At the very end of the target chain sits an aspartate, one of several acidic residues on a surface of strands and loops. The target is a DUF5753 domain-containing protein from Actinospica acidithermotolerans, and the binder is an 88-residue helical minibinder. Every structure and binding outcome here comes from computation rather than experiment.

Target sequence: MVHTVRLVGADVSLIRLHRSGSNPSRWRQEHLEVVLDSSDLFAELCGGCGLPMLERIDPYGSLMLSSAEMDQFVTELSGLRQREKARFSGELFDRIEQLARRCSADSDLQLRIDGD

Starting binder: MSERERRLLRRFYELALEVIENGSEDSLERLYAAARAVLEAAGESSSEAEKRRRRQHFRNFRDILAVDNPVNKEFYLARVRRWMRRLD

The two are predicted to dock like this:
Amino acid sequence: MVHTVRLVGADVSLIRLHRSGSNPSRWRQEHLEVVLDSSDLFAELCGGCGLPMLERIDPYGSLMLSSAEMDQFVTELSGLRQREKARFSGELFDRIEQLARRCSADSDLQLRIDGD
Amino acid sequence: MSERERRLLRRFYELALEVIENGSEDSLERLYAAARAVLEAAGESSSEAEKRRRRQHFRNFRDILAVDNPVNKEFYLARVRRWMRRLD
């Protein structure tokens, strides 16, 4: 990391999307559970990680991933966990993976990853 | 960040906590005005990249009244408190 004055987090939410009407921008998003990246570690590890889905996480925006995308997400997360084993808290990884697996099991759910 | 921008941003976060706790249209209008004041202060001394990051940061609050469950409320509270702590 070249510039270290401020770190940003990447908080992970399990979302139920309530579709009403024809305008997706007006659909309500219900947070079912949240994993807060309180130490900014997840965001730091995803930045420049070389993994195509995890690199899409925007430290200053939001990324929505569908239930269908969860197989790739879990695979990339497992790879990142193995590569960064000395730095990565097992608890943080386990909680994020748990949300992803719930999302995978229910097509009405999405995973939302919010930067600062 | 200038001292003026820091003070305005702290005020913005304080109003955001108020809106999350007690949301009303009056509180929301004050919140938007506070955000604009921060952007004006930032525009005087910040790079274009910093200004863009600030605008994107304020987008985190566009749905603040559209979310009405306890999990989402706690999510927004936790994020705002983290950001206020980082001002110190």

In the starting model, binder helix 3 lies against target Y60 and that terminal aspartate, D116. Helix 4 runs from target H31 past V34 and L36 to D11 and D40.

## Variant 1: V80S

Binder V80, in helix 4, has no steady contact with the target. With V80S, predicted binding worsens sharply, and no reliable complex emerges. The contacts do not explain this, though valine may support the binder's own fold.

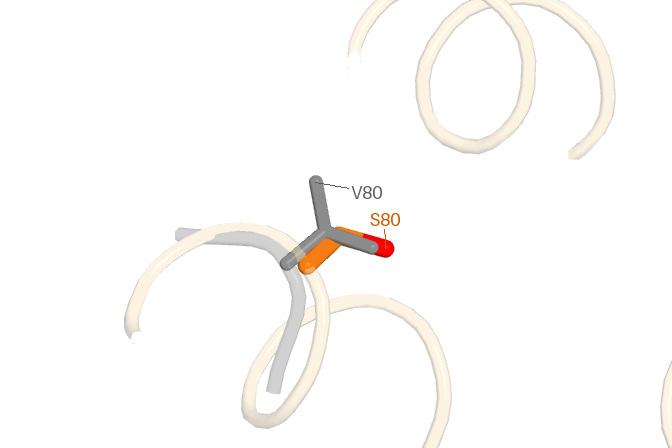
V80S, with no target residue near enough to draw; close-ups show the old side chain in gray, the new in orange and target residues in blue. Only one of the repeated predictions is pictured each time, with dashes for its possible hydrogen bonds; a bond that most other predictions lack is treated as absent in the text.

## Variant 2: H57R

H57, in helix 3, rests against target D116. Introduced into the binder, H57R gives a severely compromised predicted affinity. The model finds no convincing placement, so an arginine near an acid evidently does not guarantee a salt bridge.

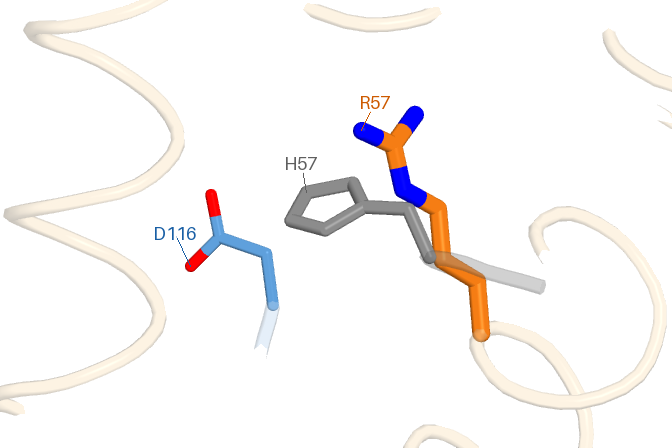
H57R beside target D116.

## Variant 3: W83F

W83, in helix 4, packs against target D116 and hydrogen-bonds to it. The binder bearing W83F is predicted to engage the target more tightly than the running best does. Phenylalanine keeps the packing without the hydrogen bond, and binder D63 gains a salt bridge to target R112. The smaller ring may let the helices settle differently. W83F is carried forward.

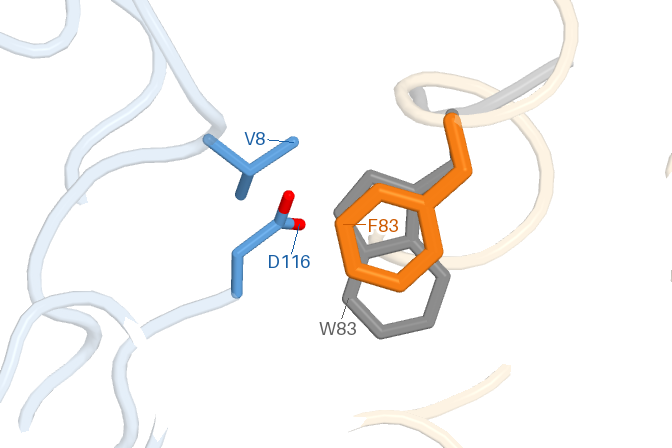
W83F with target V8 and D116.

## Variant 4: F75Y+R82K

Both positions are in helix 4: F75 packs on target H31, V34 and D114, and R82 pairs with target D11. With F75Y+R82K, modelled binding worsens. Tyrosine keeps H31 and V34 and hydrogen-bonds to D114, while lysine still reaches D11. These contacts look reasonable, and this variant alone cannot assign the loss to either edit.

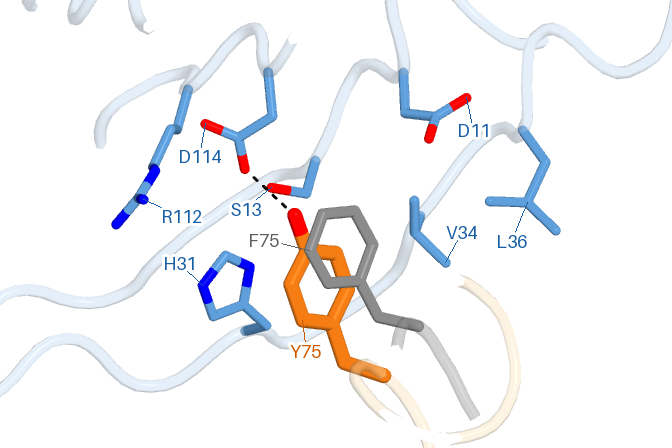
F75Y among target residues including H31, V34 and D114.

## Variant 5: R79K

R79, in helix 4, forms a salt bridge with target D11 and hydrogen-bonds to the backbone of D114 and G115. R79K leaves the expected affinity badly compromised, with no dependable pose. Lysine keeps the charge, but probably cannot hold an acid and backbone oxygens together as arginine's branched guanidinium can.

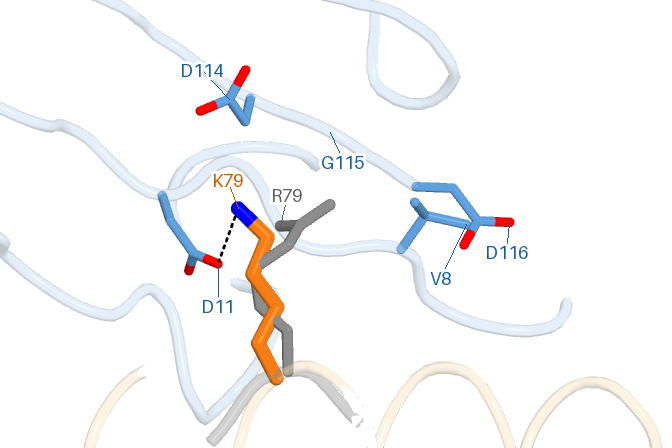
R79K with target V8, D11, D114, G115 and D116.

## Variant 6: F75Y

F75Y alone adds a hydroxyl to the ring lying on target H31, V34 and D114. This binder is predicted to engage less tightly than the running best. Tyrosine touches target D11, H31, V34 and L36 and hydrogen-bonds to D114. That bond may not repay the cost of taking a hydroxyl out of water.

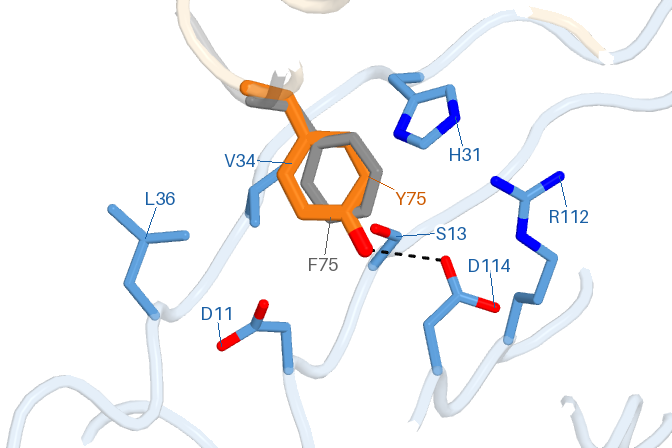
F75Y with nearby target residues, including D11, H31, V34, L36 and D114.

## Variant 7: R82K

R82K alone shortens the side chain paired with target D11, and computed binding worsens. The lysine now pairs with target D40 instead. Since it kept D11 in variant 4, which also lost ground, arginine's reach and shape may matter beyond simply finding an acid.

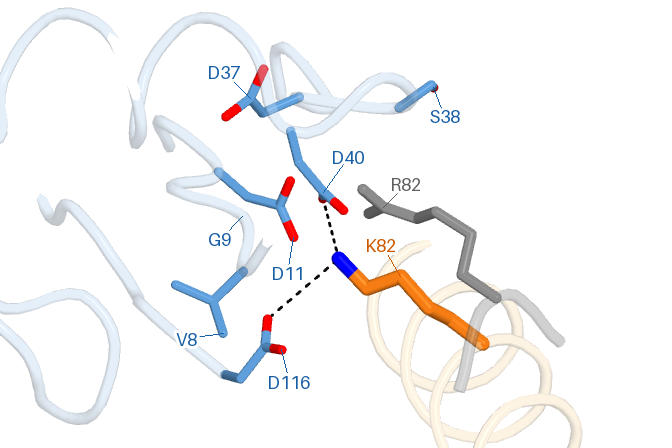
R82K near target D11, D37, S38 and D40.

## Variant 8: Y76H+R82Y

Y76, in helix 4, only grazes target R112, while R82 bridges to target D11. Together, Y76H+R82Y give a greatly reduced predicted affinity and no credible complex. Losing the positive charge at 82 is a plausible cause, but the edit at 76 may also contribute.

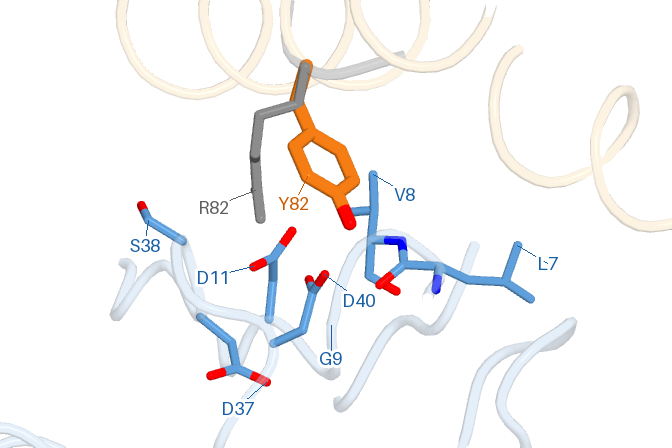
R82Y, with the variant laid onto the earlier design's pose, near target V8, D11 and D40.

## Variant 9: N69D+N72G

N69, in the loop before helix 4, brushes target E30 and H31. N72, within the helix, packs on H31 and hydrogen-bonds to it. The binder bearing N69D+N72G is modelled as engaging more tightly than the running best.

D69 packs on E30 and H31 and hydrogen-bonds to the H31 backbone, while G72 hardly meets H31. Binder D68 gains a salt bridge to target R28, and binder N60 a bond to the backbone of target Y60, although V71 and F75 lose some packing. Removing the side chain at 72 may let the loop approach the target strand, but neither edit is tested alone. Both are carried forward.

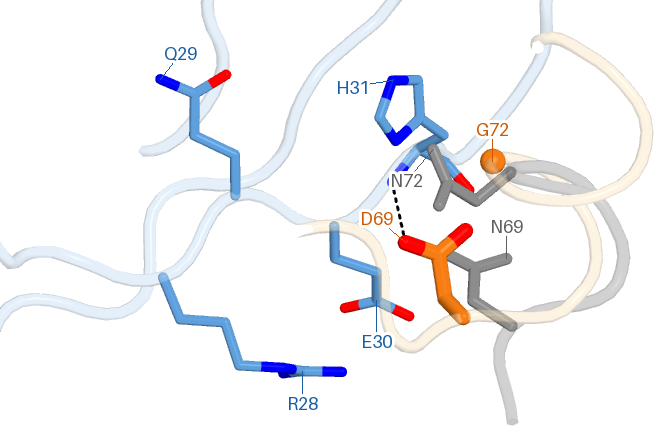
N69D+N72G beside target R28, Q29, E30 and H31.

## Variant 10: A49E

A49, in helix 3, makes no lasting target contact. With A49E, predicted binding holds about level. The glutamate finds no partner either, probably leaving its charge too distant to matter. The running best is unchanged.

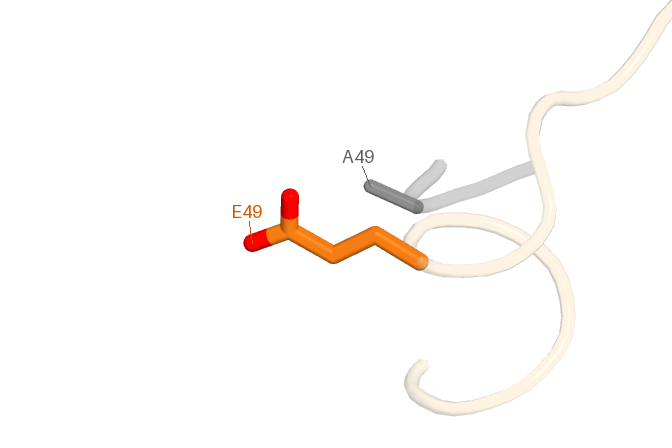
A49E, with no target residue close enough to draw.

## Variant 11: S45N

S45 sits in a binder loop, clear of the target. S45N gives an expected affinity that is essentially conserved. Asparagine also stays out of contact, as suits a polar exchange away from the interface, and the edit is not kept.

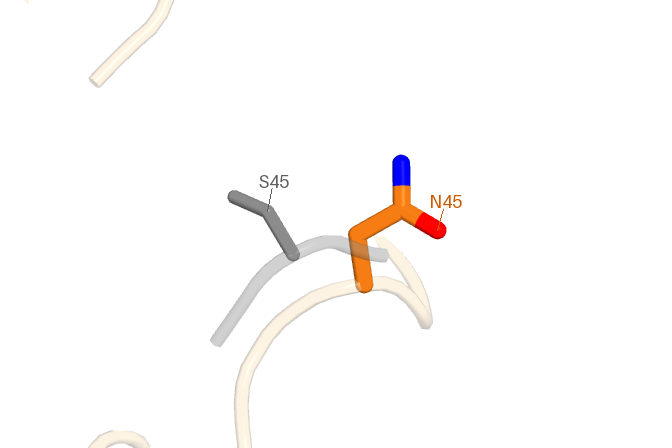
S45N, with no target residue in drawing range.

## Variant 12: A78F+R82H

A78, in helix 4, lightly touches target L36, one turn from the bridge between R82 and target D11. The binder bearing A78F+R82H is predicted to engage less tightly than the running best. Phenylalanine finds no steady contact. Histidine packs on target L7 and V8 and bonds to the L7 backbone, but the salt bridge is gone, which may account for the loss.

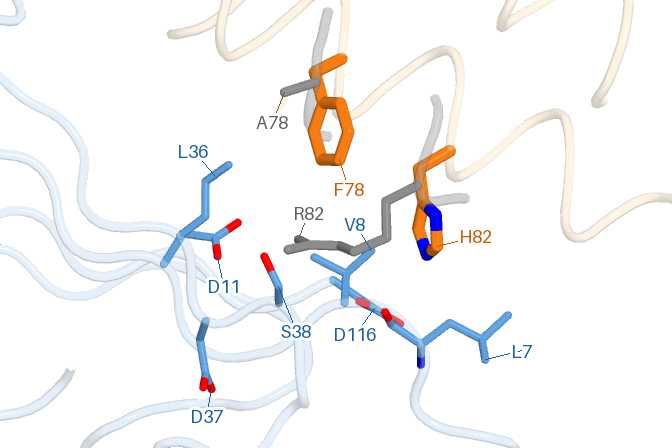
A78F+R82H with target residues including L7, V8, D11 and L36.

## Variant 13: A78L+R82L

A78L+R82L puts leucines at the same two positions, beside target L36 and D11. Modelled binding worsens drastically, leaving no trustworthy pose. Leucine cannot pair with an acid, and extra bulk at 78 may not fit, but the two effects cannot be separated.

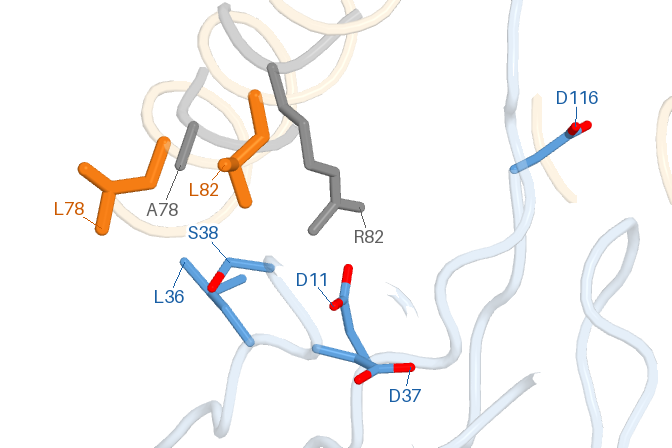
A78L+R82L near target D11, L36, D37 and S38.

## Variant 14: F75V+R79H

In the running best, F75 packs on target D11, V34 and L36, and R79 holds D11 and the G115 backbone. F75V+R79H gives a heavily compromised predicted affinity, and the complex no longer models reliably. Valine offers less packing surface and histidine is short and mostly neutral, so either could be responsible.

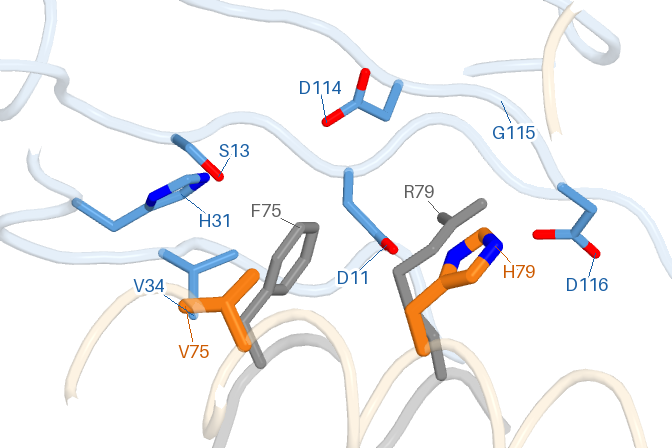
F75V+R79H among target residues including D11, V34, D114 and G115.

## Variant 15: N60D

Binder N60, in helix 3, hydrogen-bonds to the backbone of target Y60 and D116. The binder bearing N60D is expected to engage less tightly than the running best. Both bonds vanish, leaving a glancing contact with Y60. The likely reason is that aspartate lacks the amide donor and brings negative charge near the target's acidic terminus.

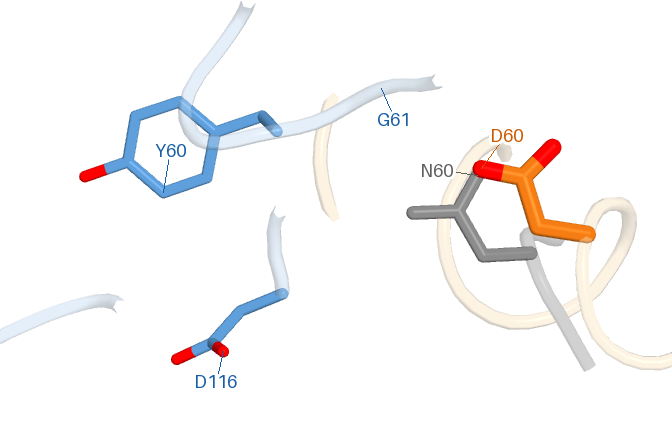
N60D with target Y60, G61 and D116.

## Variant 16: H57R

H57R is now made in the binder carrying W83F+N69D+N72G, where H57 only skims target D116. Predicted binding improves. Arginine itself has no steady target contact, but binder R52 gains packing on target Y60, and Q56 packs on target G61 and bonds to its backbone. Binder N60 loses its bond to Y60.

The benefit seems indirect, perhaps a shift of helix 3 or a general attraction to the acidic surface. Given variant 2, it apparently depends on the intervening edits. H57R is carried forward.

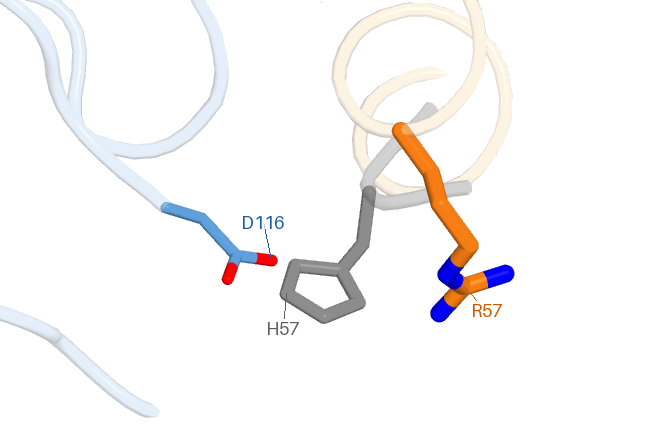
H57R near target D116.

## Variant 17: E14T

E14 lies in helix 1, without steady target contact. E14T gives a computed affinity that is roughly conserved. Threonine is equally uninvolved, which suggests this position matters little to the interface. The running best stands.

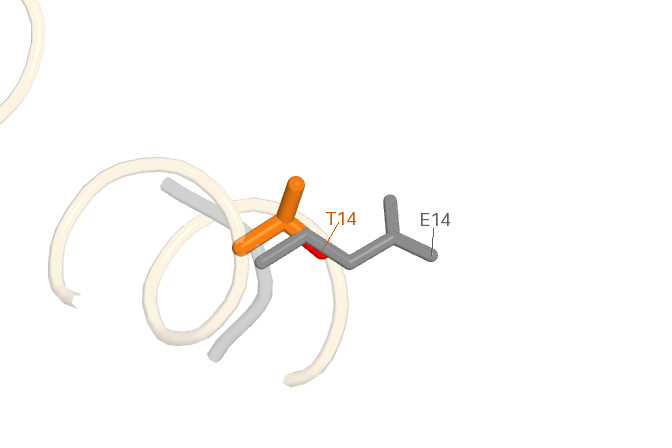
E14T, with no target residue near enough to show.

## Variant 18: Q56S+Y76D

Q56, in helix 3, packs on target Y60, G61 and D116 and bonds to the G61 backbone. Y76 just reaches target H31 and R112. The binder bearing Q56S+Y76D is predicted to engage far less tightly than the running best.

Neither new residue holds a contact. R57 gains packing on target D116, but binder D63 loses its bridge to target R112, and D68 and V71 lose packing. Serine is probably too short, and the aspartate may disturb helix 4; their shares are unresolved.

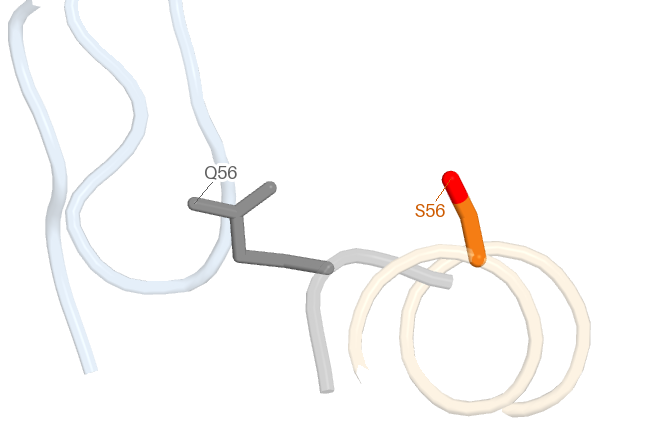
Q56S, with the old binder laid onto the new pose and no target residue close enough to draw.

## The resulting design

The overall best is variant 16, carrying H57R+N69D+N72G+W83F. It has a confidently modelled interface and far better predicted binding than the starting design.

Final binder: MSERERRLLRRFYELALEVIENGSEDSLERLYAAARAVLEAAGESSSEAEKRRRRQRFRNFRDILAVDDPVGKEFYLARVRRFMRRLD

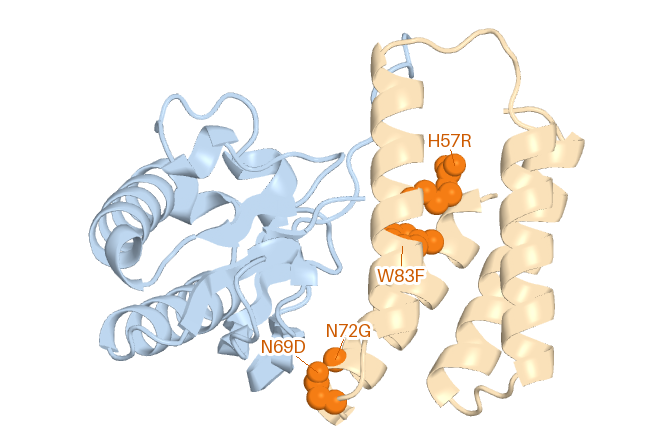
The whole final complex, with the target pale blue, the binder pale orange and side chains that differ from the start as orange spheres.

## What the target wants

The predictions favor arginines along helix 4 facing the target's acids. Binder R79 and R82 pair with target D11, and lysine substitutes for neither; R86 pairs with target D40. Between them and the loop, binder V71, F75 and A78 supply nonpolar packing across target H31 to L36. Phenylalanine is preferred to tyrosine at 75, and to tryptophan at 83 against target D116.

Acidic binder residues suit specific partners: D63 meets target R112, D68 meets R28, and D69, favored together with G72, meets the H31 backbone. On helix 3, R52, R53, Q56 and R59 gather around target Y60 and G61, while R57 helps only in the later background.

The models argue against aspartate at binder position 60 and serine at 80, despite the latter position's lack of target contact. Bulk at 78 and replacement of Y76 are also suspect, though seen only in paired edits. The substitutions tried at 14, 45 and 49 leave predicted binding about the same.